Substitutions in a minibinder against DELTA-miturgitoxin-Cp3a

The target is DELTA-miturgitoxin-Cp3a from Cheiracanthium punctorium.

Target sequence used: TCVPRDGDCTENRKACCRSKIFQDRCQCRKVSQDKVACSCKQPYWLMKIEEILGDIPEKPKPVEGKCVKKHHDCSQRKNDCCPGSMENYTCKCYNTLEEGAKESEICGCVSKADHQILAQGFRYVKRLHDL

Starting binder: SILEELIRLLEEFIKLLREFIENAPGMTGAFKKILRNVIKTKEKHLKKAKEALKKGEDEQKFKEDKEDMKKKADKMENLVKDVKQENKEEAKLQ

Folding the sequences together gives this model.
């Protein structure tokens, strides 16, 4: 069986659990001159790549203007995303998973590339805790 | 020009994303496929920007795209640097 997040992987540096998207890294630190302690941690790069590639508003905002700007809340105007110069933006809705709470819905004007990441991003955070 | 800079930034971003895929430890094949699809989308954007430049389109409509790509390319460069540094530190602890 794999070693879960925060579990001791000192004796097996490759045993951290995998999700569909990534494997936790066994991170080590010295605790004395001859002793290392290692535990499984989320890869550093995961949150950063999601931030770079995915853009969706964290809070709904009042919709103003002729069309809904890219990456803005479109929950009240699902057909009104502004056109882009290089790509189309469409309103996509995602269920967010809060620990110990019901799913909630957030909608934003996103490109196809945004969607590919955003559809996976919520799963990344929840999958490691729910596997 | 705006379009020439956008083209340069798109090319740089694609290169950096490929480097990230090759260097990030613990990334599964499924996620690599997702990121490669993002690359294909950016290649389509690159084609459109090159066509707009040849056609002499109004470059001001691409200004926001250029600024967005500059931010993403800068962040991606830092991320690739961090990943490579993390890999070096991991090797020292082995």

All structures and binding effects are computed predictions, not experimental measurements.

1. The binder receives tyrosine in place of Ala30 and lysine in place of Phe31 on helix 2, with aspartate in place of the terminal Gln94. Predicted binding is essentially unchanged, and the starting design stays. Lys31 keeps the ring's contact with target Ile21 but loses Trp45 and Ile49. A hydrogen bond from Tyr30 to target Gln120 and a salt bridge from Asp94 to target Arg13 may compensate.

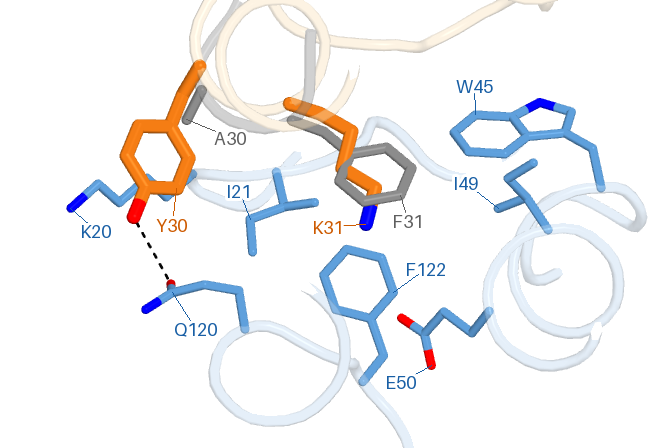
Lysine in place of Phe31 and tyrosine in place of Ala30, with old side chains gray, new ones orange, and target residues including Ile21, Trp45 and Gln120 blue. Throughout, dashed lines are the polar contacts of just the one model drawn; the text counts only contacts that most of the models share.

2. Glutamate in place of Ala30, alone, is expected to help slightly and is kept. Like alanine, it only grazes target Lys20, although their opposite charges may attract at a distance. Neighboring binder Phe31 gains contact with target Ile117.

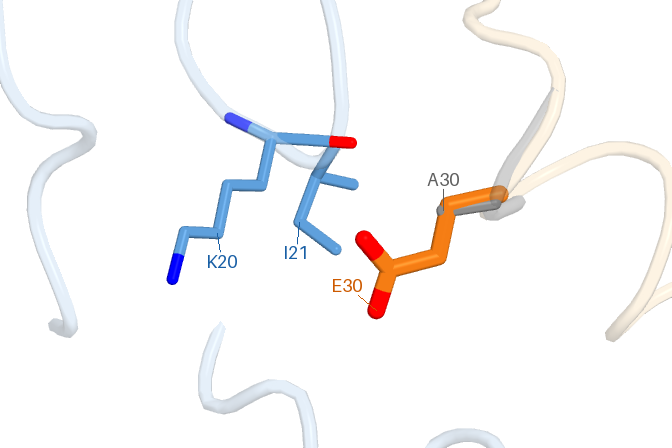
Glutamate in place of Ala30, near target Lys20 and Ile21.

3. Valine in place of loop residue Ala24, isoleucine in place of Lys48 (helix 2) and serine in place of Glu90 (helix 3) are together computed to be unfavorable and are dropped. Ile48 still touches target Met86 but cannot hydrogen-bond to its backbone as lysine does. Binder Pro25 also loses its backbone hydrogen bond to target Trp45. These losses may outweigh a new bond from Ser90 to target Arg25.

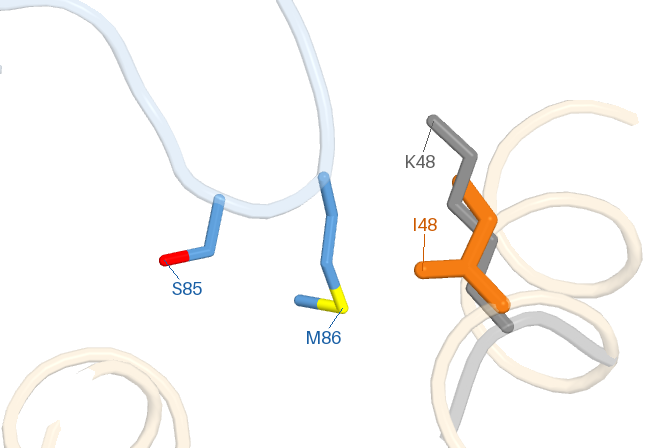
Isoleucine in place of binder Lys48, near target Ser85 and Met86.

4. Glutamine in place of Leu6 and isoleucine in place of Phe20 (helix 1), with tyrosine in place of Thr41 (helix 2), leave predicted binding about level and are not kept. Gln6 maintains contact with target Met86. The smaller Ile20 loses target Trp45 and scarcely reaches Ile49, perhaps offset by Tyr41 extending to target Ile117.

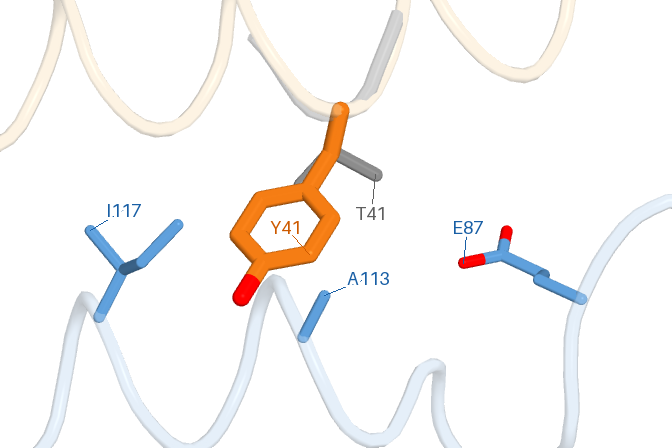
Tyrosine in place of Thr41, near target Ala113 and Ile117.

5. With asparagine in place of His45 (helix 2) and methionine in place of Lys75 (helix 3), the predicted effect is slightly positive, and both carry forward. Asn45 preserves histidine's hydrogen bond to target Glu87, which gains a salt bridge with binder Lys42. Met75 offers target Ile52 a more hydrophobic partner and also reaches Glu51. Either substitution could be responsible.

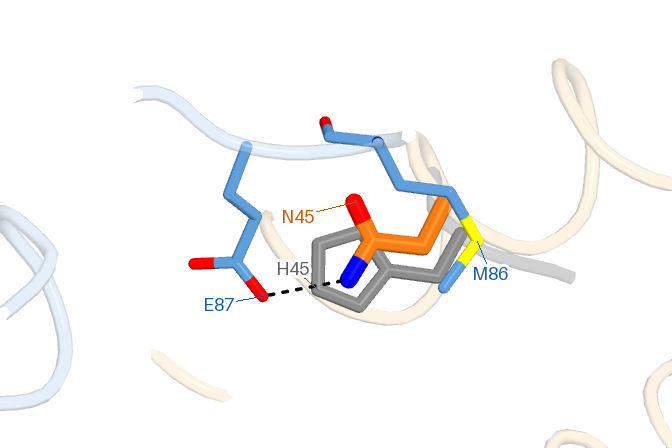
Asparagine in place of His45, near target Met86 and Glu87.

6. Leucine in place of Phe20 is computed to be neutral and is set aside. Leucine retains target Ile49 but gives up Trp45, suggesting that this contact between aromatic rings is dispensable.

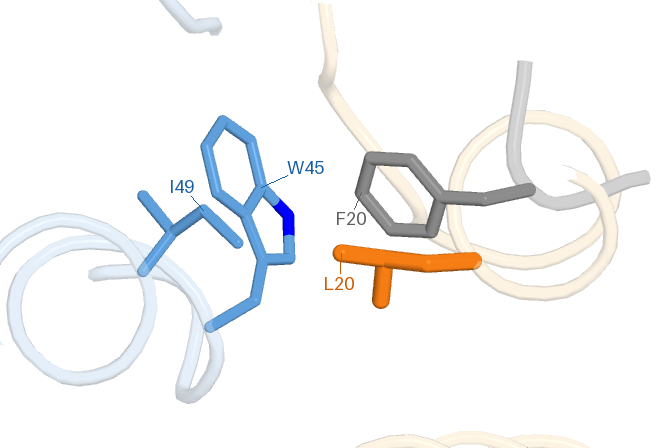
Leucine in place of Phe20, near target Trp45 and Ile49.

7. Tryptophan in place of Phe31 is expected to hurt, so phenylalanine stays. Both rings lie against target Ile21, Trp45, Ile117 and Phe122, but tryptophan exchanges Ile49 for Leu46. Its bulk may shift the nearby binder loop, where Thr28 loses its packing against target Lys20.

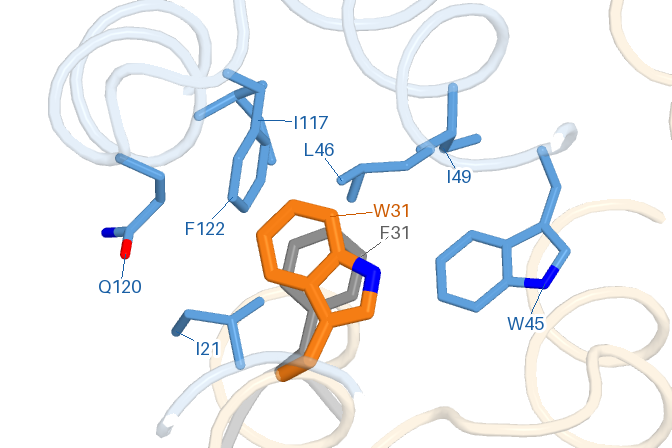
Tryptophan in place of Phe31, among target Ile21, Trp45, Leu46, Ile49 and Phe122.

8. Glutamine in place of Glu30 and methionine in place of Phe31 make little predicted difference and are not adopted. Gln30 meets target Lys20, as glutamate now does. Met31 retains target Ile21 and Phe122 while losing Trp45, Ile49 and Ile117, so covering the whole hydrophobic patch appears unnecessary.

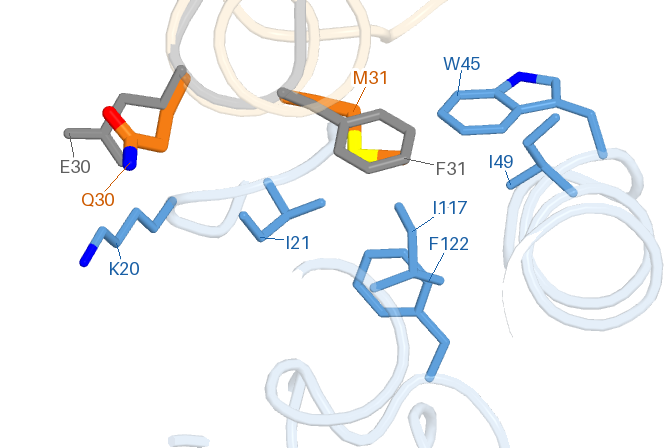
Glutamine in place of Glu30 and methionine in place of Phe31, near target Lys20, Ile21 and Phe122.

9. This trial combines leucine in place of loop residue Pro25, methionine in place of Phe31 and aspartate in place of Glu64 (helix 3). Predicted binding roughly matches the best design so far, which stands. Leu25 adds contact with target Arg25, possibly balancing the narrower reach of Met31 and the shorter Asp64's withdrawal from target Lys70.

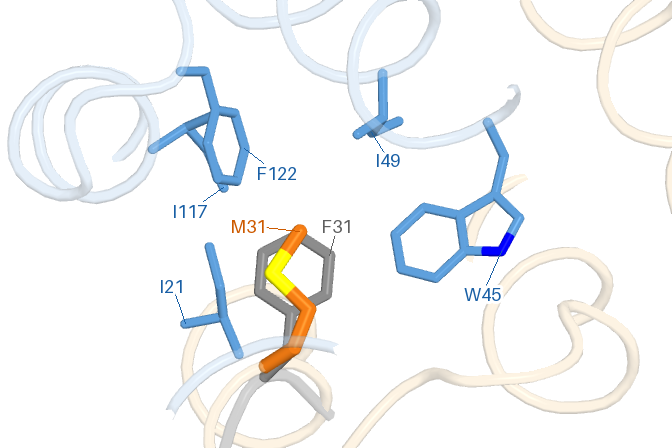
Methionine in place of Phe31, near target Ile21, Trp45 and Phe122.

10. On helix 3, glutamine in place of Phe62, serine in place of Lys72 and aspartate in place of Glu90 are expected to give a weaker binder and are discarded. Asp90 keeps the salt bridge to target Arg25, and Ser72 trades packing against target Ile52 for a hydrogen bond to its backbone. Gln62 largely abandons the ring's contacts with target Ser85 and Met86, a plausible cost that this trial does not isolate.

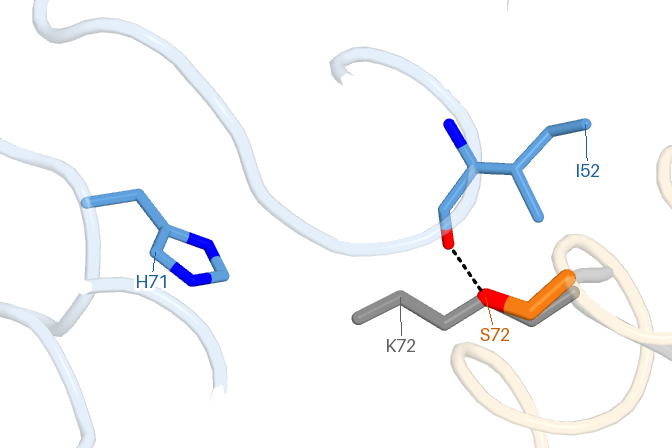
Serine in place of Lys72, near target Ile52 and His71.

11. For aspartate in place of loop residue Gly26, the predicted effect is negative, and glycine remains. Aspartate keeps the backbone hydrogen bond with target Gln23 and adds a salt bridge to Arg25, so its own contacts do not explain the result. The loop may need a backbone shape that glycine adopts more easily.

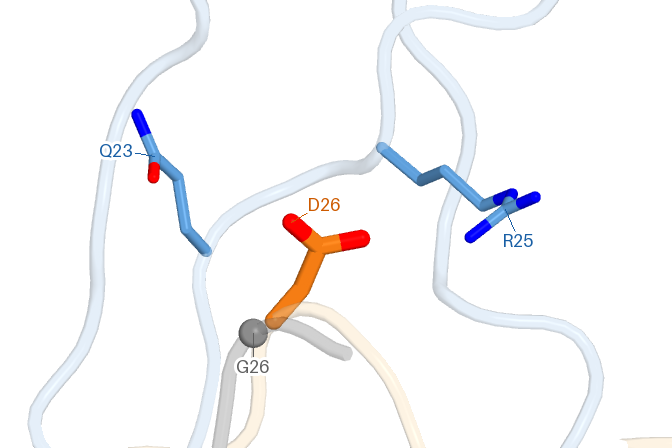
Aspartate in place of Gly26, near target Gln23 and Arg25.

12. Leucine in place of Pro25, methionine in place of Phe31 and isoleucine in place of Val38 (helix 2) are computed to be slightly favorable, and all are kept. Leu25 again reaches target Arg25, while Met31 retains only target Ile21. The longer Ile38 spans target Leu53 as well as Ile117. Comparison with trial 9 points to this added hydrophobic reach, although that trial also alters binder position 64.

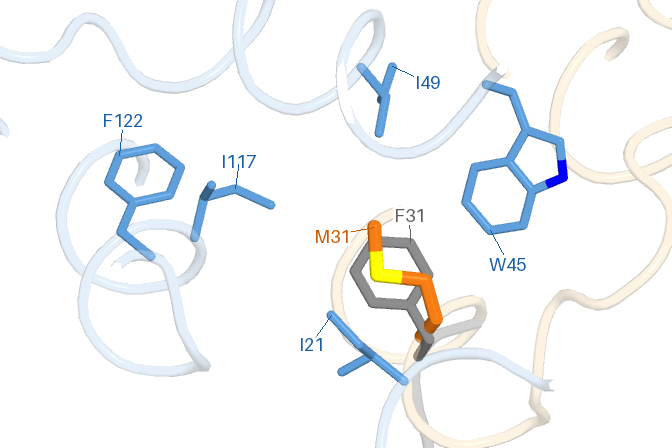
Methionine in place of Phe31, near target Ile21, Ile49 and Ile117.

13. Lysine in place of Glu12 (helix 1), histidine in place of Asn45 and aspartate in place of Glu64 have no clear predicted effect and are left out. Position 12 makes no lasting target contact, and either acid at 64 only brushes the target. His45 hydrogen-bonds to target Glu87 just as asparagine does, suggesting that either can serve.

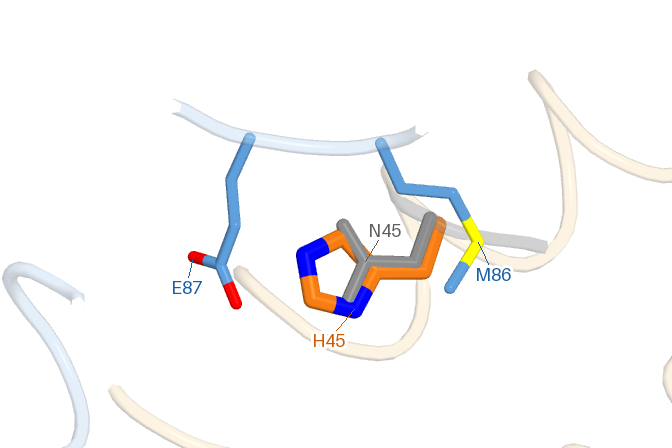
Histidine in place of Asn45, near target Met86 and Glu87.

14. A design with leucine in place of Phe20, aspartate in place of Glu64 and tyrosine in place of Lys66 (helix 3) is expected to be a stronger binder and becomes the best design so far. Contacts at these positions do not explain why: Leu20 again loses target Trp45, Asp64 only skims target Lys70, and neither residue at 66 steadily touches the target. An indirect adjustment of helix 3 is possible, since binder Leu79 gains contact with target Tyr44 and binder Asp82 now hydrogen-bonds to it through the side chain.

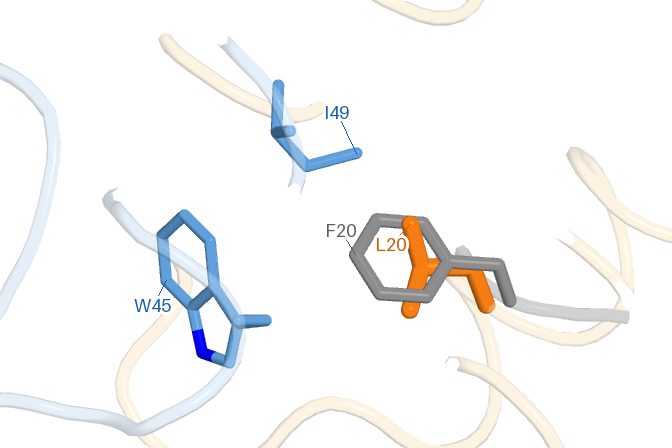
Leucine in place of Phe20, beside target Trp45 and Ile49.

15. Phenylalanine in place of Ala24, tyrosine in place of binder Lys48 and leucine in place of Asp65 (helix 3) are expected to hurt greatly and are rejected. Leu65 cannot form aspartate's salt bridge with target Lys70, and Tyr48 loses the hydrogen bond to the backbone of target Met86. Phe24 adds contact with target Ile49 but may distort the loop, as binder Leu25 loses its backbone hydrogen bond to target Trp45. Any of these could contribute.

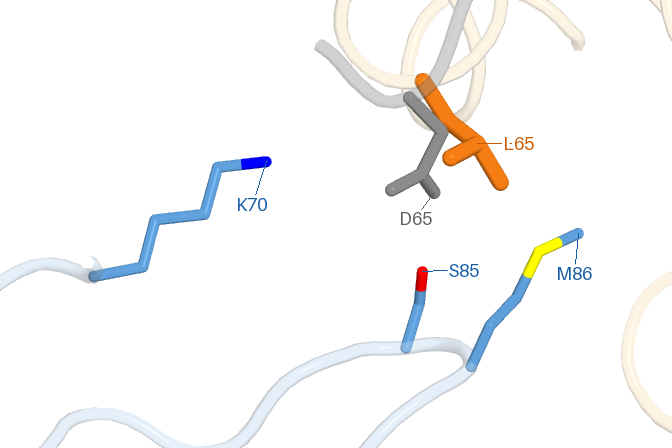
Leucine in place of Asp65, near target Lys70 and Met86.

16. Histidine in place of Asn37 (helix 2) is computed to be unfavorable and is not retained. Asparagine scarcely meets target Gln116, whereas histidine rests against Ile117. The larger ring may displace the helix, since binder Ile34 loses target Gln120, and binder Thr41 and Asn45 lose packing against target Glu87.

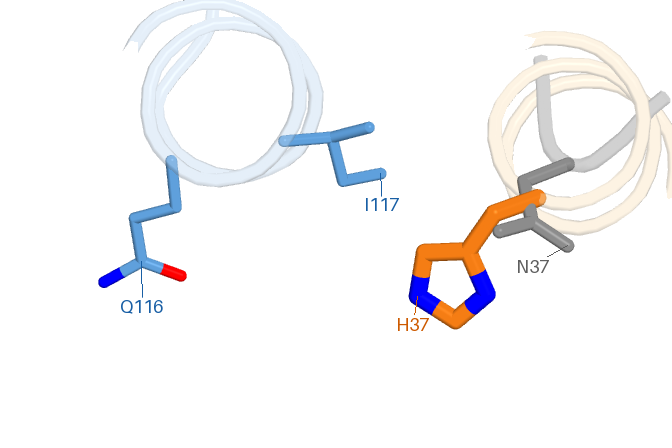
Histidine in place of Asn37, near target Gln116 and Ile117.

The best design overall comes from trial 14 and includes the substitutions of trials 2, 5 and 12. It is expected to be a far stronger binder than the start, and its interface is modelled with confidence.

Final binder: SILEELIRLLEEFIKLLRELIENALGMTGEMKKILRNIIKTKEKNLKKAKEALKKGEDEQKFKDDYEDMKKKADMMENLVKDVKQENKEEAKLQ

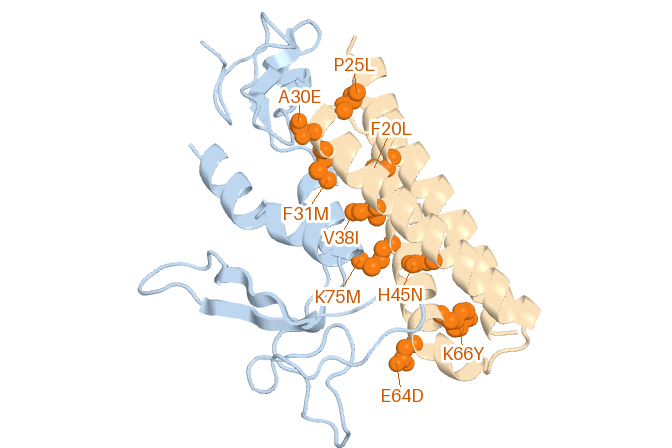
The final complex, with the target pale blue, the binder pale orange and side chains that differ from the start as orange spheres.

The predictions favor a binder that covers target Ile21, Trp45, Ile49, Ile52, Leu53 and Ile117 with hydrophobic side chains, here Phe13, Leu20, Met27, Met31, Ile38, Met75, Met76 and Leu79. Leucine suffices at position 20, and either methionine or phenylalanine suits 31. In the binder loop, Leu25, Gly26 and Thr28 make backbone hydrogen bonds to target Trp45, Gln23 and Ile21 respectively, an arrangement that appears to prefer a small Ala24.

Polar partners surround this core. Binder Lys42 and asparagine or histidine at 45 meet target Glu87, binder Lys48 bonds to the backbone of target Met86, binder Asp65 pairs with target Lys70, and binder Glu86 and Glu90 pair with target Arg25.

The predictions disfavor tryptophan at binder position 31, aspartate at 26 and histidine at 37, although each makes new contacts. Less certainly, because these substitutions come only in combinations, they disfavor enlarging Ala24 or replacing binder Lys48, Phe62 or Asp65.